Substitutions in an antibody Fv against ThiS

The target is the sulfur carrier protein ThiS from Betaproteobacteria: MTPPPPEATVHFNDHPLPCPEGLTLAALLEQQGVNPARVATALNARFVPREARAQTPLRAGDVVVTFEAIVGG

The starting heavy (HC) and light (LC) chains, each numbered sequentially, are: VH: EVQLVQSGAEVKKPGSSVKVSCKASGYSFSGSAISWVRQAPGQGLEWMGEIYVKYDLIYYAQKFQGRVTITADESTSTAYMELSSLRSEDTAVYYCARRDVHGAAPAYWGQGTLVTVSS VL: NFMLTQPHSVSESPGKTVTISCTRSSGNIENPGVQWYQQRPGSAPTTVIYRNKNRASGVPDRFSGSIDSSSNSASLTISGLKTEDEADYYCQSLDLDPPRAVFGGGTKLTVL

Structure prediction before any mutation:
């Protein structure tokens, strides 16, 4: 009997989260309560334009980072 | 207490390069972004670029693309900005600023580094 | 691409209230939001307001930020004006595609 596979995860701002099949970047932001109009996002060190988020599938091991403000002081 | 301490003032000749350092303390360096902003004498603030330290994710303002290099060294909690092919118009105070990537806190600014470009 | 437009200068007497405007030329002023910085002469900027209306630590509650969606503008309001409030004030917002910071031209506040 084969052991079950490890749970698939993505990293969202250093937090591991479940990565169910079909998860998109847009869906991840919605689930995390992120206002999509307030952030830029990077997937695996590449910026993803806001209009592309719904067509950007996530996979286990993916790293998602959000940016709300680039400059402060 | 969050602190950003920048390297000292520099006088440079046209055509040379300058590298400004920004040493951070009082927070997790890897979990932050460091932005670089300059201010020419009597002028406003001009954004140059930013690095998200943990992922080495870097973005440059289009005006500076090809002349600016932003790096970070986690072992020393220090960010660097290097500007090459200096011209007199690059005379400015150069600031680093630390941003919390989760938006939970305001950013903090370094004290500034005056770079004077003259022959 | 967008611009943030601020008045070049404003002035008011101690004890009064001043408002500094910041108008975004395109896109939505409220999202991703507006930061406000104070820069006293000879000093580095410091954050006064972040994310439209949150005061940075140590900033008196007489400083407030607001958004007017109908004019696509942000405002920094300083009540009970003090002479130490004399400074340059910058608004800043973010363009997201690709990410870049955009600063307003700055407003010189004079307290007479």

Nothing here is measured in a laboratory; structures and outcomes alike are computed predictions.

The first design is HC Y52→W + LC D97→M. The tyrosine rests against target V65 and F67, while the aspartate touches target P49, forms a salt bridge and backbone hydrogen bond with R50, and lies near the like-charged E51. Relative to the start, the pair seems to leave predicted complex formation unaffected. The variant cannot be placed reliably, so its contacts are unknown, and the start remains the working design.

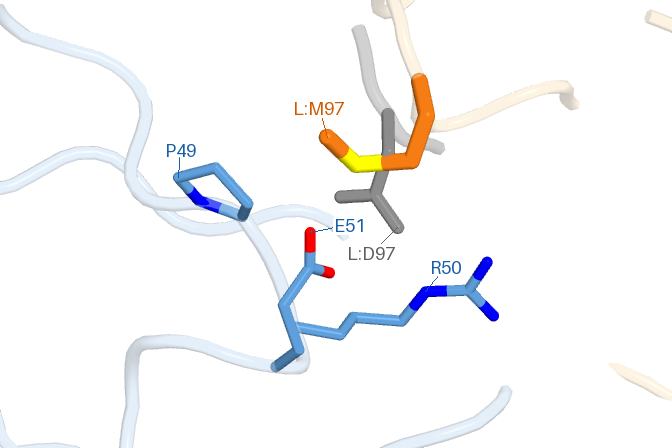
LC D97→M overlaid on the earlier pose, with the old side chain gray, the new one orange and target P49, R50 and E51 blue. In every panel, a dashed line is a polar contact in that particular model; the text counts only contacts that most of the models share.

HC A104→P + HC A105→S changes two CDR-H3 residues that lack steady target contacts. Should the pair be adopted, the target is expected to be held more tightly, and both are carried forward. HC S105 makes a backbone-to-backbone hydrogen bond with target G73. HC E50 and LC Q35 gain bonds to the target backbone at V71 and G72, although HC R99 releases target I70. Together the substitutions may shape the loop around the target's C-terminal tail.

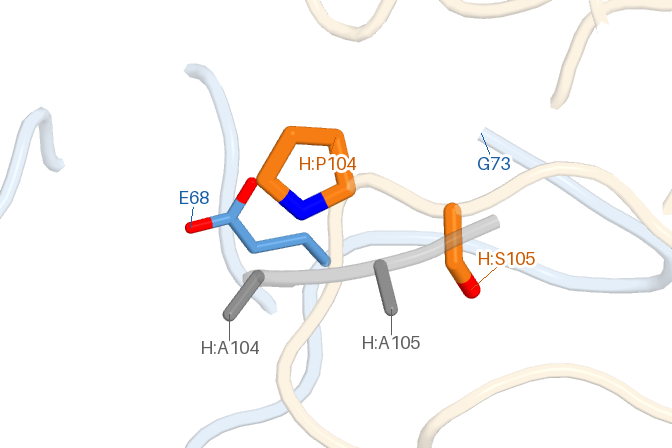
HC A104→P + HC A105→S with target E68 and G73.

In HC Y59→K + HC G103→Y, the original tyrosine lies against target F47 and the glycine grazes target E68. In the predictions, the pair appears neutral and is set aside. Both new side chains only brush the target. Gains around target F47 and F67 may offset lost bonds to the tail.

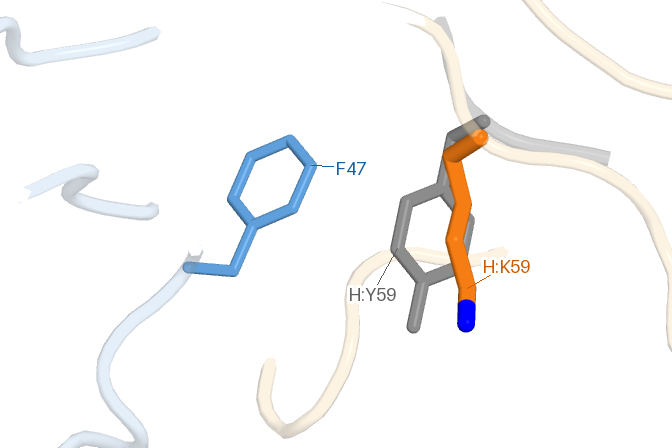
HC Y59→K with target F47.

HC Y52→L replaces a CDR-H2 ring that now contacts target F67. This substitution favors predicted binding and joins the working design. Leucine keeps that contact, while LC P99 gains target F67 and HC R99 regains target I70. The branched side chain may let its neighbors settle closer.

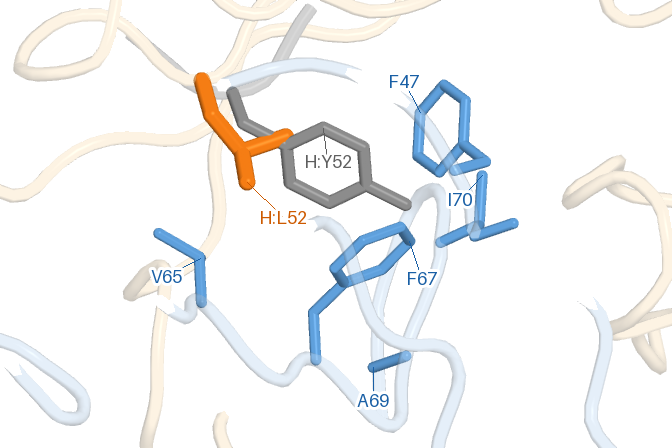
HC Y52→L with target F47, V65, F67, A69 and I70.

HC V101→S alters a CDR-H3 valine that skims target T66 and F67. The variant probably binds worse, as modelled, and is dropped. Serine skims the same residues, so the contacts do not explain the decline.

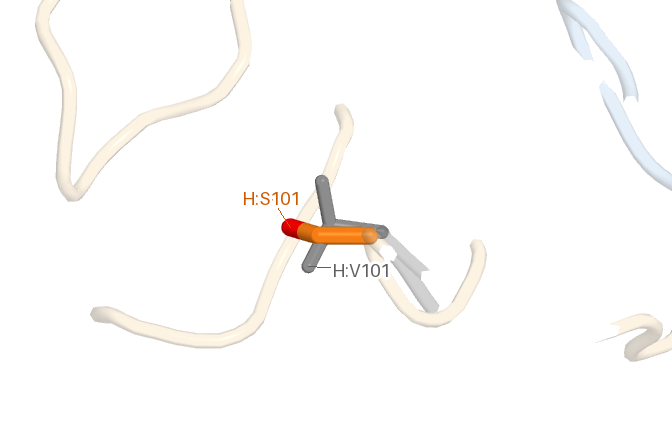
HC V101→S, with no target residue near enough to draw.

Next comes HC R99→V + HC A107→M in CDR-H3. The arginine lines target A69 through G72 and hydrogen-bonds to the A69 backbone, while the alanine touches target V71. Relative to the working design, the pair seems to strongly disfavor predicted complex formation and is rejected. No dependable pose emerges; lost tail contacts or crowding could be responsible.

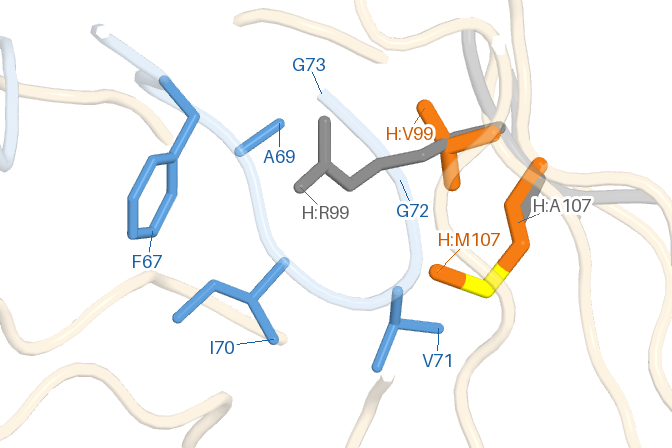
HC R99→V + HC A107→M overlaid on the earlier pose, with target F67 and A69 through G73.

LC Q35→N shortens a CDR-L1 amide that bonds to the target G72 backbone and touches G73. With it, the target is expected to be held about equally tightly, so glutamine stays. Asparagine loses G73 but keeps the hydrogen bond, perhaps the more useful interaction.

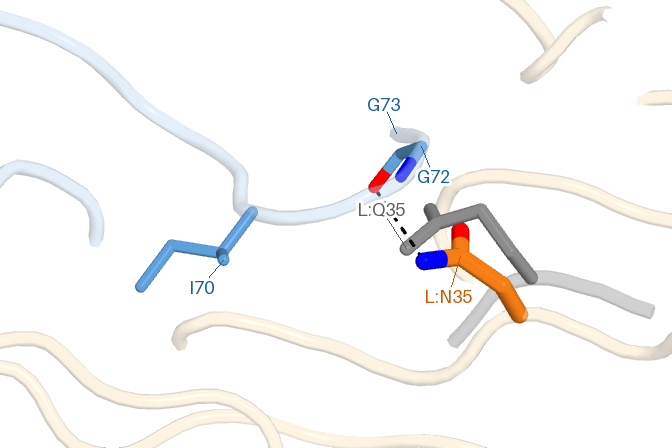
LC Q35→N with target I70, G72 and G73.

LC L96→P changes a CDR-L3 leucine that reaches target R38, V39, A40 and R50. By computation it appears neutral, and it is not kept. Proline retains only A40, while LC L94 gains target E68, suggesting that the leucine's broad reach is dispensable.

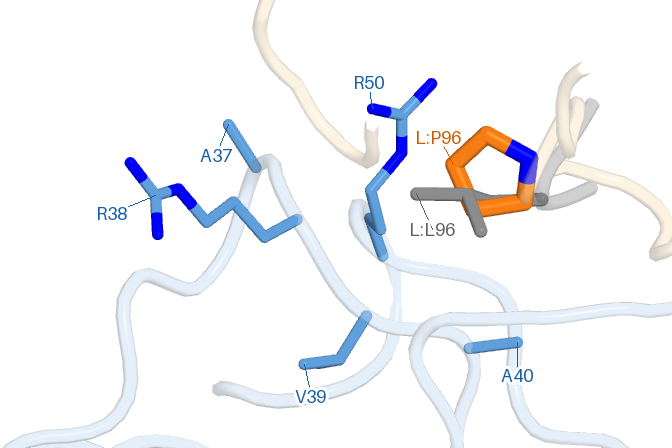
LC L96→P with target A37 through A40 and R50.

LC A101→T enlarges a CDR-L3 residue that sits against target I70. The substitution disfavors predicted binding and is discarded. Threonine still touches I70, but its branched, polar side chain may suit this hydrophobic spot less well.

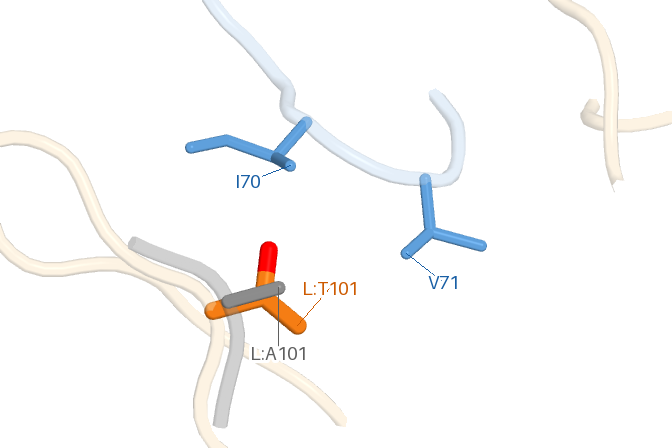
LC A101→T with target I70 and V71.

In LC Q92→N + LC R100→G, also in CDR-L3, the glutamine hydrogen-bonds to the backbone of target I70, which the arginine only grazes. The modelled variant probably binds worse and is dropped. The shorter amide loses the bond, a plausible cause, though glycine could also loosen the loop.

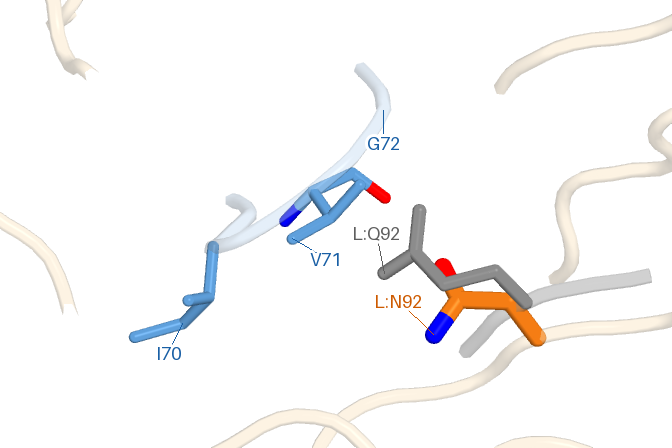
LC Q92→N with target I70, V71 and G72.

LC P32→A replaces a CDR-L1 proline in faint contact with target A37, R38 and E68. Relative to the working design, it seems to favor predicted complex formation and is carried forward. Alanine merely brushes E68, but HC L57 gains target V65 and LC Q92 gains target V71, so the benefit may be indirect.

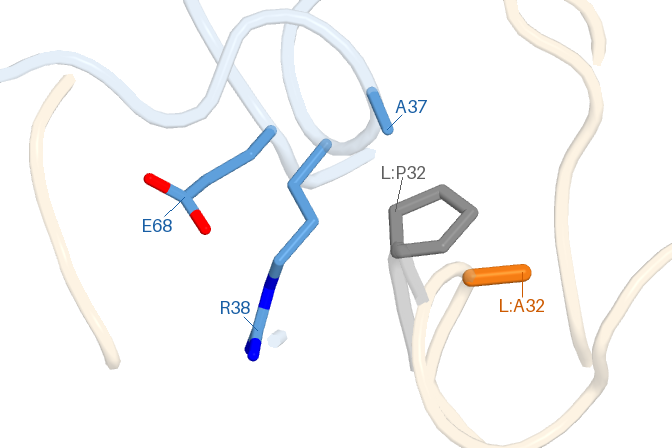
LC P32→A with target A37, R38 and E68.

HC H102→F exchanges the CDR-H3 ring that leans on target N13. Should it be adopted, the target is predicted to be held about as tightly, so histidine remains. Phenylalanine makes the same contact, which apparently needs no polar ring.

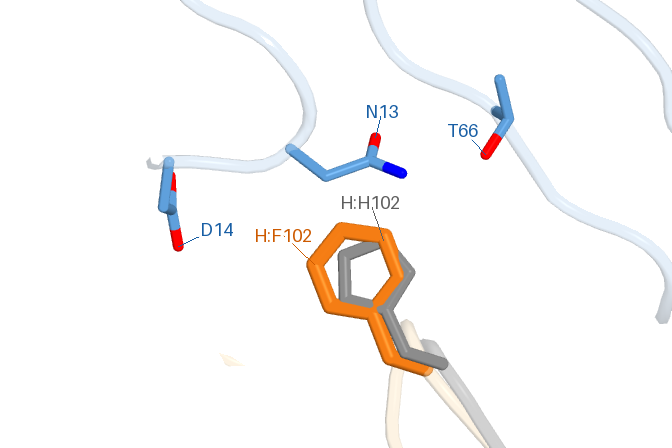
HC H102→F with target N13, D14 and T66.

HC L52→F changes the leucine facing target F67. In the predictions, it appears to compromise binding severely and is rejected. Phenylalanine still meets F67, but the pose shifts, and HC S35, W47 and E50 lose contacts with target I70 or V71. Bulk alone is an incomplete explanation, since the starting tyrosine allowed contacts with the tail.

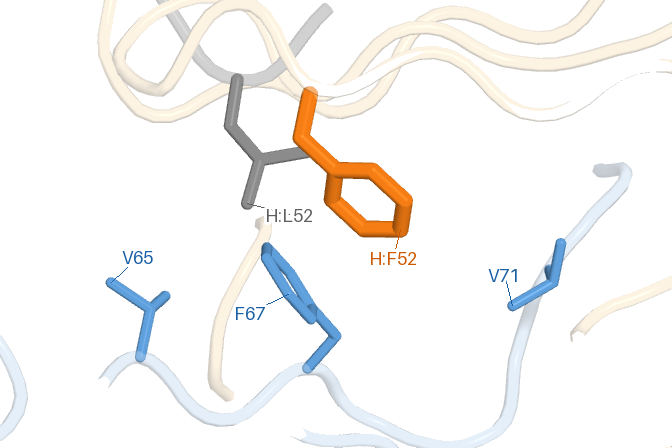
HC L52→F with target V65, F67 and V71.

HC K54→Y + LC L96→Q replaces a lysine salt-bridged to target D14 and the leucine spanning target R38 through A40 and R50. The pair strongly disfavors predicted binding and is discarded. Tyrosine hydrogen-bonds to D14, and glutamine to R50 and the R38 backbone, but the salt bridge and the bond from HC Y55 to D14 disappear. Disruption around D14 is a likely cause, though neither substitution is tested alone.

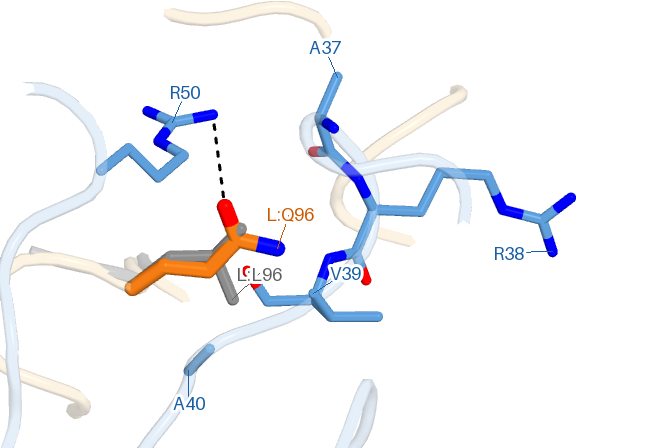
LC L96→Q with target A37 through A40 and R50.

HC R99→L changes only the arginine running along target A69 through G72. The variant probably binds far worse, as computed, and is dropped. It has no reliable pose. Like valine, leucine lacks arginine's reach and hydrogen-bond donors, which the tail may need.

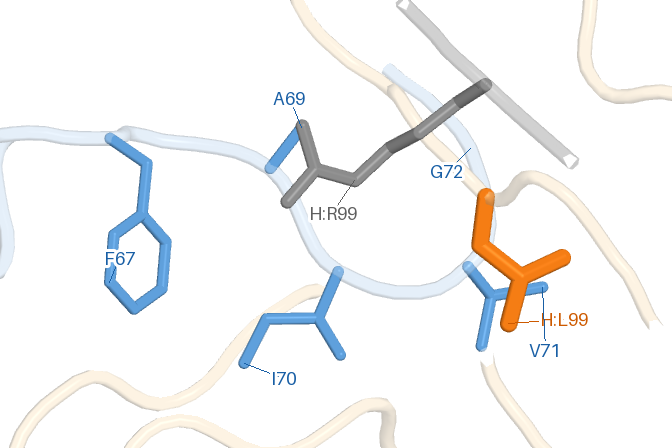
HC R99→L overlaid on the earlier pose, with target F67 and A69 through G72.

HC Y55→R replaces a CDR-H2 tyrosine that hydrogen-bonds to target D14 and touches V65. Relative to the working design, it seems to strongly disfavor predicted complex formation, so tyrosine stays. The pose is uncertain, but a positive charge apparently cannot stand in for the ring and its hydroxyl.

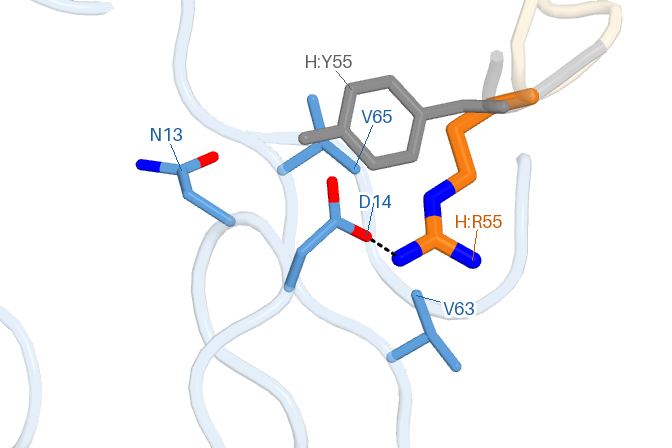
HC Y55→R with target N13, D14, V63 and V65.

HC Y55→F + HC P104→L removes the hydroxyl bonded to target D14 and a proline that grazes target G73. Should the pair be adopted, the target is expected to be held far more weakly, and neither is kept. Without a trustworthy pose, the missing bond and an altered CDR-H3 both remain possible causes.

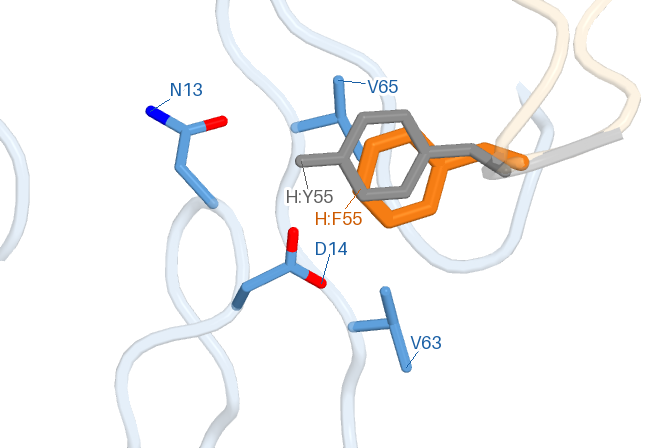
HC Y55→F with target N13, D14, V63 and V65.

In HC E50→M + LC D97→M, the glutamate touches target I70 and bonds to the V71 backbone, while the aspartate pairs with target R50. By computation, the pair appears to compromise binding greatly and is rejected. The pose shifts and those polar bonds vanish; HC M50 scarcely reaches the target, and LC M97 rests on target F47 and P49. Because LC D97→M appeared earlier in a neutral pair, suspicion falls on HC E50→M, without proof.

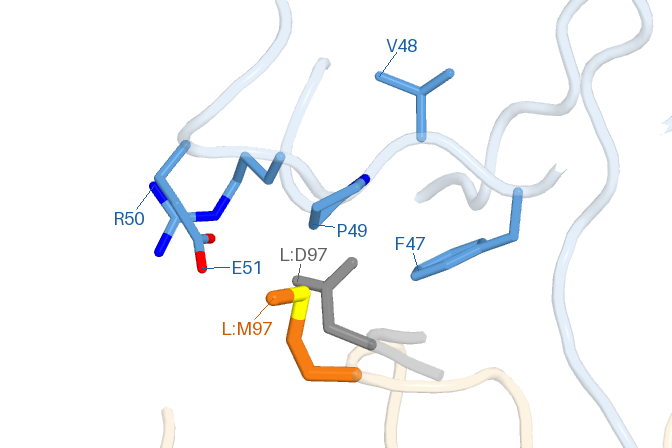
LC D97→M with target F47 through E51.

The best design overall carries HC Y52→L + HC A104→P + HC A105→S + LC P32→A. Its interface is confidently modelled, and it is predicted to bind far better than the start.

Its sequence is: VH: EVQLVQSGAEVKKPGSSVKVSCKASGYSFSGSAISWVRQAPGQGLEWMGEILVKYDLIYYAQKFQGRVTITADESTSTAYMELSSLRSEDTAVYYCARRDVHGPSPAYWGQGTLVTVSS VL: NFMLTQPHSVSESPGKTVTISCTRSSGNIENAGVQWYQQRPGSAPTTVIYRNKNRASGVPDRFSGSIDSSSNSASLTISGLKTEDEADYYCQSLDLDPPRAVFGGGTKLTVL

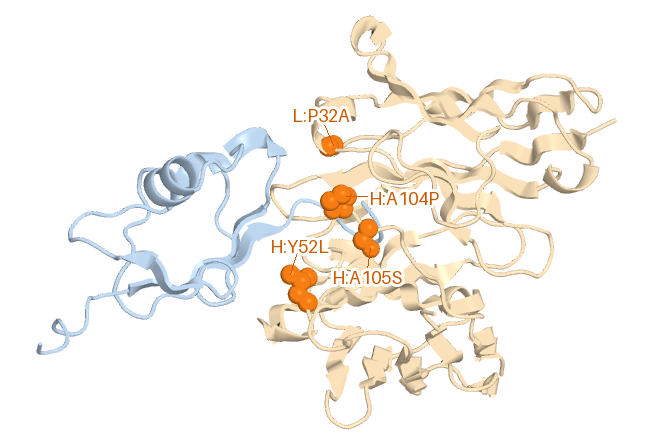
The final complex, with the target pale blue, the binder pale orange and the substituted side chains as orange spheres.

The predictions favor a binder that encloses the target's tail, A69 through G73. Because much of this tail offers only backbone, it suits hydrogen-bond partners with sufficient reach: arginine at HC 99, glutamate at HC 50, glutamine at LC 92 and either amide at LC 35. Proline and serine together at HC 104 and 105 are favored beside target G73. HC W47, HC W109, LC L94 and a small LC A101 supply hydrophobic surroundings for target I70 and V71.

Away from the tail, the predictions favor leucine at HC 52 against target F67, lysine and tyrosine at HC 54 and 55 beside target D14, and alanine over proline at LC 32. HC 102 tolerates phenylalanine, and LC 96 tolerates proline. The clearest things to avoid are aliphatic replacements for HC R99, phenylalanine at HC 52 and arginine at HC 55, followed by serine at HC 101 and threonine at LC 101.